Engineer: The target is plasmid stabilization protein ParE: MAGNDAPSPATFLLTRNAALDLRRIYTRSRREWGDDVADRYIADLYAAMGVAAATPEKGRLRQYCSAPFLMIPARQHFVIYDLMPQGIAVLTVQHQVRDIESLIAELTPALHAEVERLKRKA

The starting minibinder is: RDTIETFLVDEDDPILTTTLEPKDGRVEATIRPKGADDDEVRIIRFPLKEGRATESLRGLNFFLAFLAAQDEADELIRRRGLKGTLIFRFTVDR

The predicted pose of the binder on its target:
């Protein structure tokens, strides 16, 4: 039996940018749709991040070589993450209508440095 | 058991820790500066809509408690001029 049915926890880390992204998404969702819808929406994003942490290989690999990352859809957003020994590090959460070039621009050198620090401390 | 841990790290030294965990049907956030005595620790308790915060983060808006607790931690960081890198670690059962 694969380790997926063990009680082992899955771990994901957020960068500061990813945490800010989630806060902005929640604030906008509350304004646009009210608290009940927004609460469910953010809970679904959280659940998607947990799923990605538990089965990181289900994400789609994008961008080669110099800045590879994985993506998984969650509601109308993408969760964009990198692998960690014990799960994932979430770099950013972006709306699915963003074009690829704009999305890659969010992956700044400062964000990559932060992820590298997280990988060393994990 | 689901938990959320936030660390403000100066180099490799965690100088502020926030921990969220389910307790007594609520989410309890504990904000602890490095070296703080128990009376300097800030504890915030959040009621959740389902009242079952101890069962699953996915169904209980546990993340919303994290956002609110982090607002408190961010204010403390700003007021005291603390510097460092924030690390947000989420441990989840599925």
């Amino acid at each position: 039996m694969a380790g997926n049915d063990a009680p082992s926890p899955a771990t994901f880390l957020l960068t500061r940018n990813a945490a800010l992204d989630l806060r902005r998404i929640y604030t906008r969702s509350r304004r646009e749709w009210g608290d009940d819808v927004a609460d469910r929406y953010i809970a679904d994003l959280y659940a998607a991040m947990g799923v990605a942490a538990a089965t990181p290989e289900k994400g789609r690999l994008r961008q080669y070589c110099s800045a590879p990352f994985l993506m998984i859809p969650a509601r109308q957003h993408f969760v964009i993450y990198d692998l960690m020994p014990q799960g994932i590090a979430v770099l950013t959460v972006q709306h699915q209508v963003r074009d690829i070039e704009s999305l890659i621009a969010e992956l700044t050198p400062a964000l990559h440095a932060e992820v590298e620090r997280l990988k060393r401390k994990a | 058991r689901d938990t959320i841990e936030t660390f403000l790290v100066d180099e490799d030294d965690p100088i502020l820790t926030t921990t969220l965990e389910p307790k007594d049907g609520r989410v309890e956030a504990t904000i602890r500066p490095k070296g703080a005595d128990d009376d300097e620790v800030r504890i915030i308790r959040f009621p959740l809509k389902e009242g079952r915060a101890t069962e699953s983060l996915r169904g209980l808006n546990f993340f919303l408690a994290f956002l609110a607790a982090q607002d408190e931690a961010d204010e403390l960081i700003r007021r005291r001029g603390l510097k460092g890198t924030l690390i947000f670690r989420f441990t989840v059962d599925r």

Analyst: Every structure and outcome here comes from computation rather than measurement.

Engineer: Tell me whether the binder gains or loses affinity with Phe90→Leu and Thr91→His.

Analyst: It is predicted to lose a great deal. In the parent, Phe90 on the binder's fifth strand pairs its backbone with target Phe12 and rests against target Phe12, Leu14 and Tyr46, while binder Thr91 meets target Pro9. The variant cannot be placed reliably. Leucine may fill that aromatic patch poorly, but either mutation could be responsible. The starting design remains the parent.

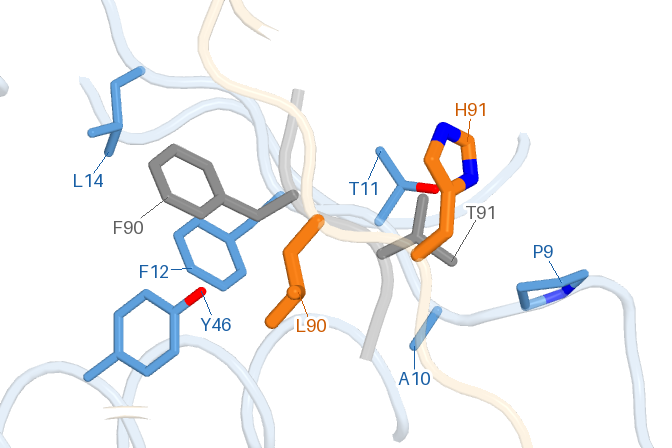
Phe90→Leu and Thr91→His, with old side chains gray, new ones orange, and target Pro9, Ala10, Thr11, Phe12, Leu14 and Tyr46 blue. Only one of the repeated predictions is pictured each time, with dashes for its possible hydrogen bonds; the text goes by what most predictions agree on, which may be fewer bonds.

Engineer: Sort Leu64→Phe with Ile87→Asn into one of three bins: stronger binder, weaker binder, or no change.

Analyst: Weaker binder, by prediction, so neither is kept. On the binder's helix, Leu64 touches target Tyr26, and the larger phenylalanine also reaches target Asp39 and Ile42. Binder Asn87 still meets target Leu118, though a polar amide is a less natural partner for leucine. The pose shifts, and binder Leu67 loses its backbone hydrogen bond to target Arg23.

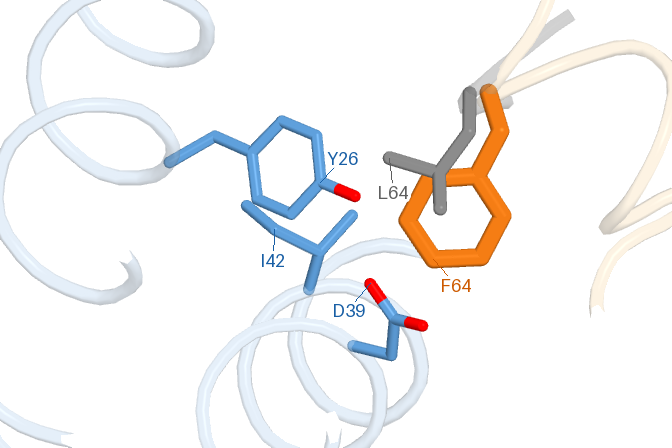
Leu64→Phe beside target Tyr26, Asp39 and Ile42.

Engineer: So if I introduce Glu11→Asp and Phe88→Arg, does binding go down?

Analyst: No, predicted binding goes up, and this becomes the parent. Binder Arg88 keeps the backbone pairing with target Leu14 and gives up contact with target Thr15 and Ala19. It adds a hydrogen bond to that leucine's backbone and a salt bridge with target Glu114. Binder Asp11 loses the glutamate's backbone hydrogen bond to target Lys121, while binder Asp2 gains a hydrogen bond to target Tyr46. Arginine's polar contacts plausibly help, though the trial doesn't isolate them.

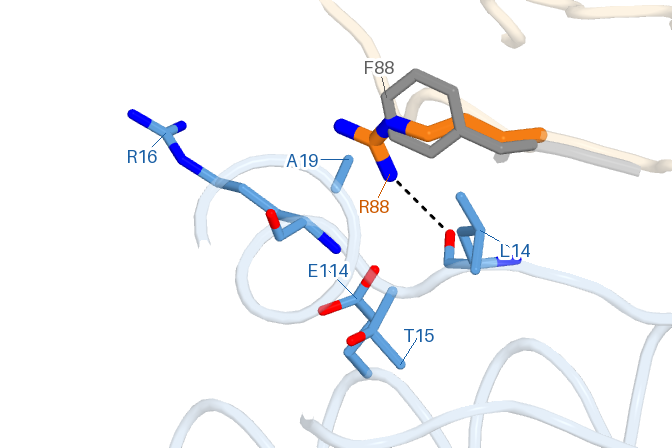
Phe88→Arg among target Leu14, Thr15, Arg16, Ala19 and Glu114.

Engineer: How do Leu67→Asp and Arg89→Leu look for binding?

Analyst: Very poor; modelled binding deteriorates sharply, and the parent stays. Binder Leu67 lies against target Arg23, and binder Arg89 lies across target Thr11 and Leu13. Aspartate might seem a good match for arginine, but it offers less packing surface and is less comfortable in a helix. With no dependable pose for the variant, the cause stays open.

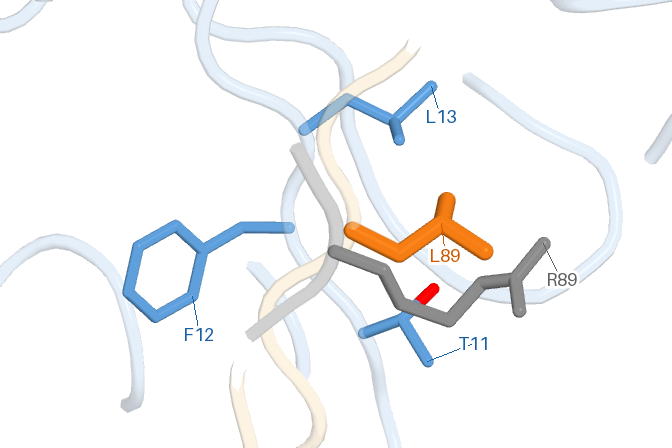
Arg89→Leu near target Thr11, Phe12 and Leu13.

Engineer: Does Arg52→Gln with Phe90→Met reduce the binder's affinity for the target?

Analyst: Yes, it greatly reduces predicted affinity, so both are dropped. Binder Arg52 only grazes target Arg40, and glutamine makes no lasting contact. Binder Met90 keeps the strand pairing and the packing with target Phe12 and Leu14, but loses target Tyr46. The backbone hydrogen bond from binder Leu67 to target Arg23 also goes. I infer that a flexible chain replaces the phenyl ring badly, although the loop mutation may contribute.

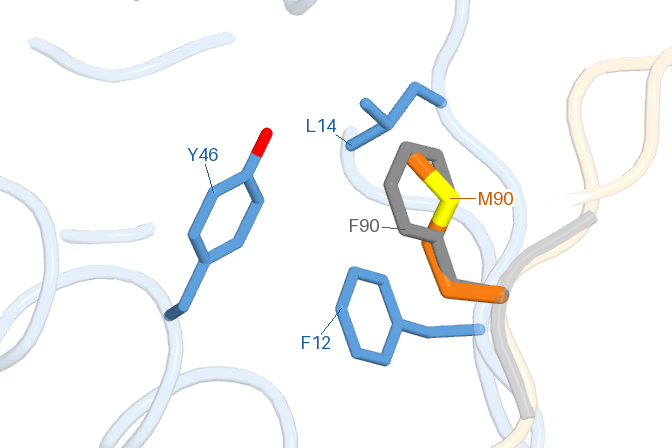
Phe90→Met beside target Phe12, Leu14 and Tyr46.

Engineer: Can I order Phe66→Leu with Ile87→Arg without worrying about losing binding?

Analyst: No, binding is expected to drop steeply, so keep the parent. Binder Phe66 just brushes target Leu14, while binder Ile87 makes hydrophobic contact with target Leu118. Arginine there could put positive charge near target Arg117 and Lys121, but that is conjecture, since the variant's placement is uncertain.

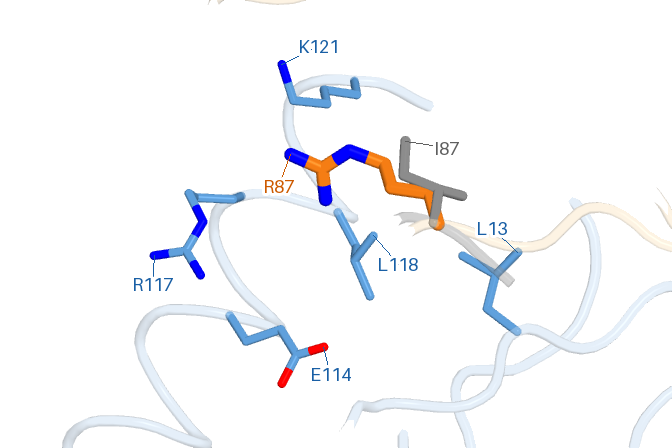
Ile87→Arg, laid onto the parent's pose, with target Leu13, Glu114, Arg117, Leu118 and Lys121.

Engineer: Tell me whether affinity is gained or lost with Pro22→Ile, Arg52→Leu, Arg88→Tyr and Val92→Ile.

Analyst: Neither; computed affinity is about the same, and the parent stands. Binder Tyr88 loses the salt bridge with target Glu114 but hydrogen bonds to target Arg16. Binder Leu52 settles against target Asp39 and Arg40, and binder Asp10 gains a salt bridge with target Arg117. Meanwhile, binder Ile92 loses the backbone pairing with target Ala10, and position 22 stays out of contact. Gains and losses may cancel.

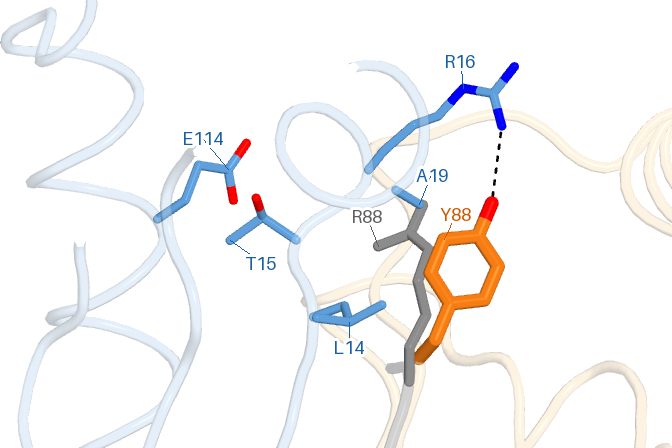
Arg88→Tyr among target Leu14, Thr15, Arg16, Ala19 and Glu114.

Engineer: Which bin takes Val9→Leu with Phe66→Leu: stronger, weaker, or no change?

Analyst: Much weaker in the prediction, and neither carries forward. Binder Val9 and Phe66 only skim target Lys121 and Leu14, respectively, so the contacts don't explain why the variant finds no convincing pose. Both trials containing Phe66→Leu fare badly, which suggests the ring might support the binder's own fold.

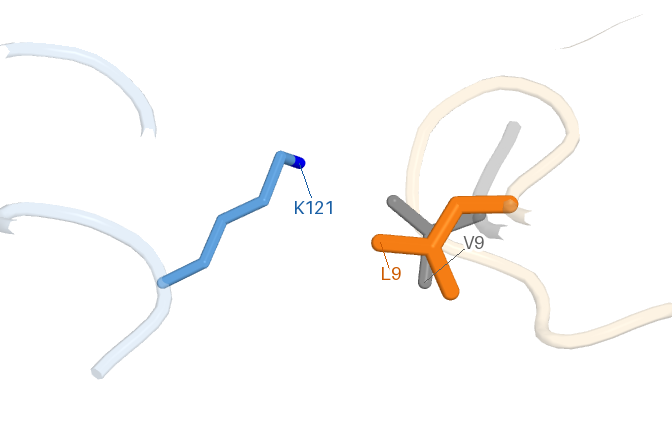
Val9→Leu near target Lys121.

Engineer: If I introduce Leu60→Pro, Leu64→Phe, Arg88→Glu and Thr91→Phe, does binding go down?

Analyst: Yes, predicted binding falls far below the parent's, and the set is discarded. On the binder's helix, Leu60 and Leu64 touch target Asp39 and Tyr26, respectively; on its strand, Thr91 lightly meets target Pro9 through Thr11. No reliable new contacts emerge. Proline could disrupt the helix, and binder Glu88 could repel target Glu114 where arginine attracts it, but these effects can't be separated.

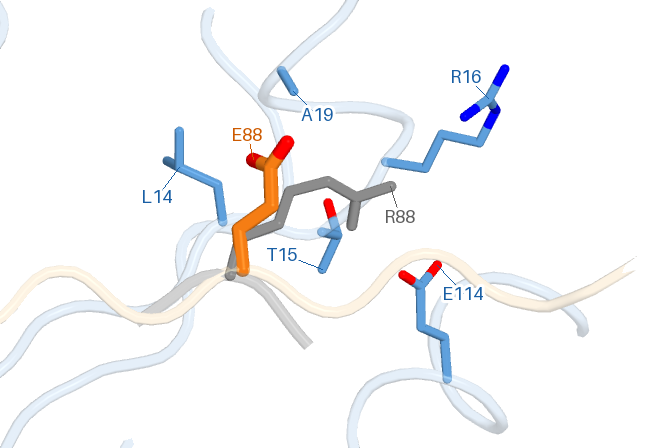
Arg88→Glu with target Leu14, Thr15, Arg16, Ala19 and Glu114.

Engineer: How does binding look with Asp12→Asn, Lys49→His, Gly59→Met and Arg88→Met?

Analyst: Poor; it deteriorates severely in the model, so the parent is unchanged. Binder Asp12, Lys49 and Arg88 form salt bridges with target Lys121, Asp39 and Glu114, respectively, and their replacements are largely uncharged. Methionine also adds bulk where binder Gly59 grazes target Tyr46. Lost charge pairing or crowding could explain why the variant has no trustworthy placement.

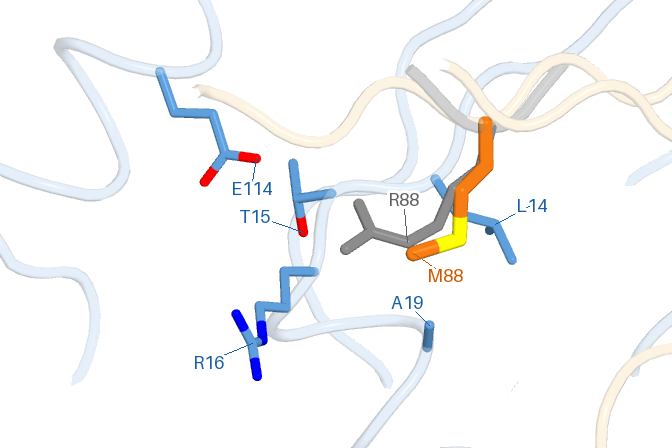
Arg88→Met with target Leu14, Thr15, Arg16, Ala19 and Glu114.

Engineer: Do Pro14→Ile, Arg26→Ala, Ser56→Asp and Arg88→Phe reduce affinity?

Analyst: Yes, they reduce computed affinity, and none is adopted. Binder Phe88 recovers contact with target Thr15 and Ala19, but gives up the salt bridge with target Glu114 and the extra hydrogen bond to target Leu14. Binder positions 14 and 26 stay off the interface, and its Asp56 merely brushes target Arg40. That fits a benefit from arginine at 88 without proving it.

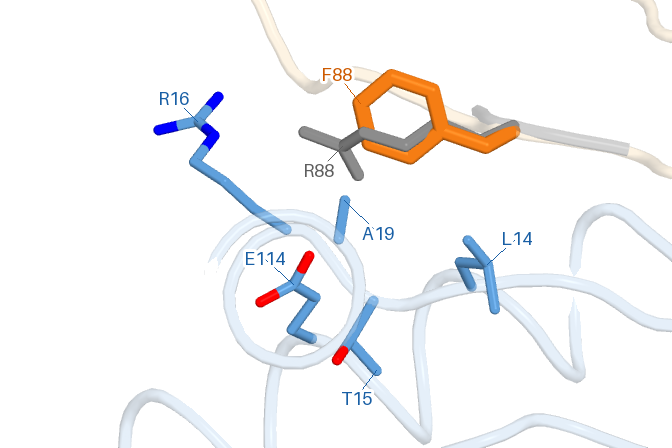
Arg88→Phe among target Leu14, Thr15, Arg16, Ala19 and Glu114.

Engineer: Can I order Pro14→Ile with Val92→Ile without risking binding?

Analyst: Yes, binding is expected to improve, and this is the new parent. Binder Ile92, like valine, pairs its backbone with target Ala10 and touches target Tyr46, though it no longer meets target Phe12. Binder position 14 has no lasting contact before or after. The contacts don't explain the gain. Both positions lie in strands, which isoleucine generally suits far better than proline does.

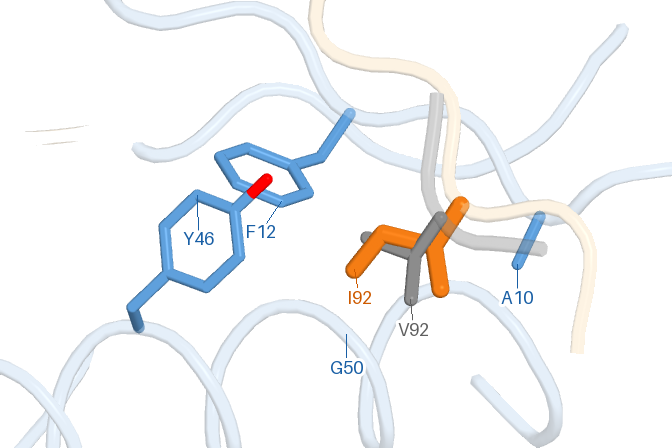
Val92→Ile near target Ala10, Phe12, Tyr46 and Gly50.

Engineer: Tell me whether the variant with Leu60→Ala, Phe63→Met, Leu64→Ile and Phe90→Tyr gains or loses affinity.

Analyst: It loses heavily in the prediction, so the parent holds. The parent's helix sets Leu60 against target Asp39, Phe63 against target Leu22 and Ile42, and Leu64 against target Tyr26. The mutations reshape that face and add a hydroxyl to the ring beside target Phe12, Leu14 and Tyr46. Either change might spoil the fit, and there is no credible pose to distinguish them.

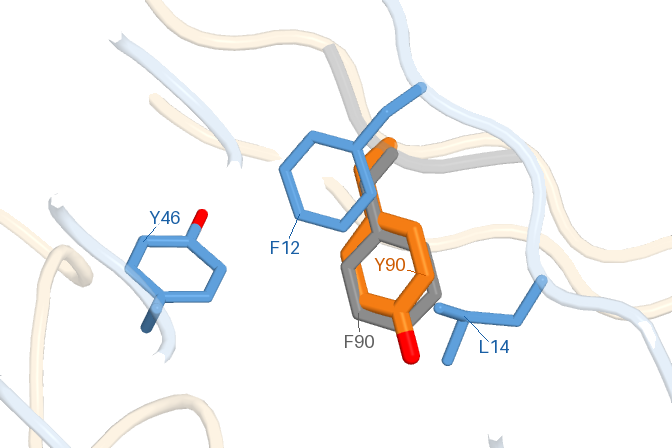
Phe90→Tyr beside target Phe12, Leu14 and Tyr46.

Engineer: Sort Arg58→Ala with Arg88→Tyr: stronger binder, weaker binder, or no change.

Analyst: A far weaker binder, as modelled, and both are left behind. Binder position 58 has no steady contact either way. Binder Tyr88 keeps the strand pairing but loses the salt bridge with target Glu114, and binder Ile92 leaves target Tyr46. A new salt bridge between binder Asp74 and target Arg16 apparently doesn't compensate. Tyrosine at 88 also appears in the earlier neutral trial, so the accompanying mutations probably matter.

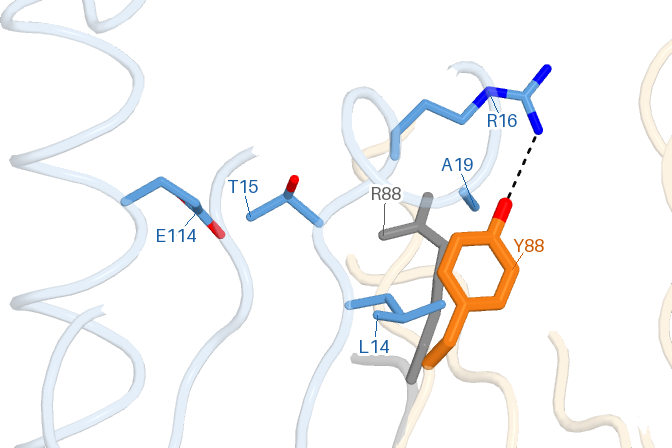
Arg88→Tyr beside target Leu14, Thr15, Arg16, Ala19 and Glu114.

Engineer: So if I introduce Ile43→Thr, Ile44→Leu, Phe46→Tyr and Leu57→Val, does binding go down?

Analyst: No, predicted binding goes up, and all four enter the parent. These positions, on the binder's fourth strand and helix, make no steady target contact before or after. Elsewhere, binder Arg88 picks up target Ala19, and binder Ile92 loses target Tyr46. Those changes hardly explain the improvement, which may come indirectly from packing within the binder.

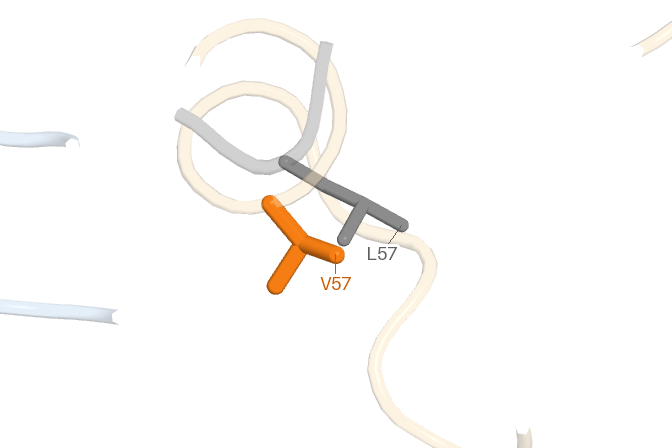
Leu57→Val, with no target residue close enough to draw.

Engineer: How do Lys49→Arg and Phe90→Thr look for binding?

Analyst: Very poor; computed binding falls sharply, and the parent is retained. Binder Lys49 forms a salt bridge with target Asp39, which arginine could in principle preserve. Small, polar threonine is unlikely to cover target Phe12, Leu14 and Tyr46 as binder Phe90 does. That makes it the likelier cause, though the variant can't be positioned with confidence.

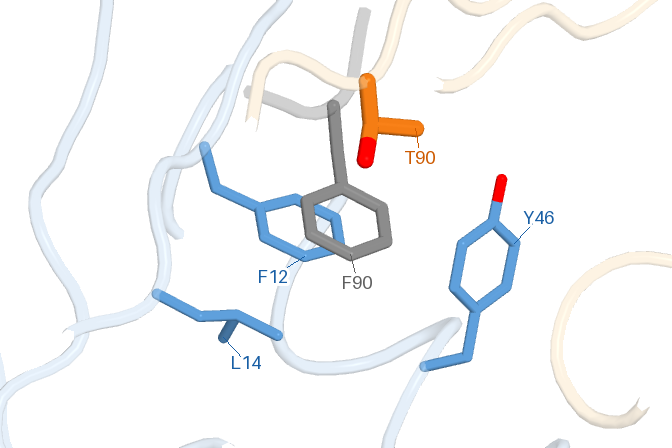
Phe90→Thr beside target Phe12, Leu14 and Tyr46.

Engineer: Which design is best overall?

Analyst: The one carrying Glu11→Asp, Pro14→Ile, Ile43→Thr, Ile44→Leu, Phe46→Tyr, Leu57→Val, Phe88→Arg and Val92→Ile. It is predicted to bind far better than the start, with a confidently modelled interface.

Its sequence is: RDTIETFLVDDDDIILTTTLEPKDGRVEATIRPKGADDDEVRTLRYPLKEGRATESVRGLNFFLAFLAAQDEADELIRRRGLKGTLIRRFTIDR

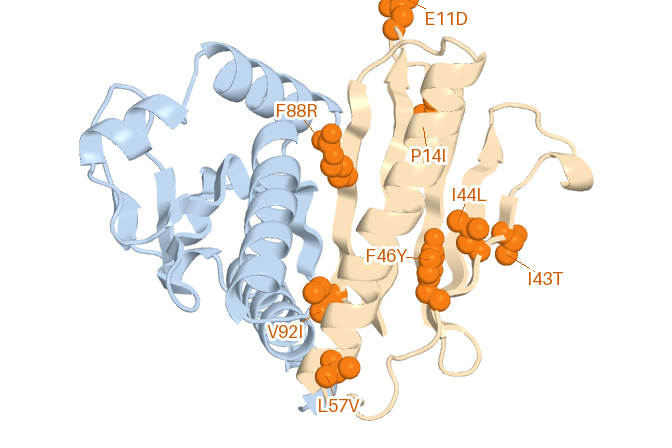
The whole final complex, with the target pale blue, the binder pale orange, and side chains that differ from the start as orange spheres.

Engineer: What does this target want from a binder?

Analyst: The predictions favor a strand whose positions 88, 90 and 92 pair with the backbone of target Leu14, Phe12 and Ala10. They favor phenylalanine at 90, against target Phe12, Leu14 and Tyr46, and a branched hydrophobic residue at 92. At 88 they lean toward arginine, which adds a hydrogen bond to target Leu14, although its salt bridge with target Glu114 isn't among the final contacts.

Alongside, they favor a hydrophobic helix face, with binder Phe63, Leu64 and Leu67 covering target Leu22, Arg23, Tyr26 and Ile42. Binder Ile87 covers target Leu118, while binder Asp12, Lys49 and Asp71 supply opposite charges for target Lys121, Asp39 and Arg23.

They disfavor variants that replace binder Phe90 or Phe66, make position 87 polar, put proline or aspartate on the helix face, or strip away the salt bridges. Each warning rests on combined mutations, and the most consistent is to keep phenylalanine at 90.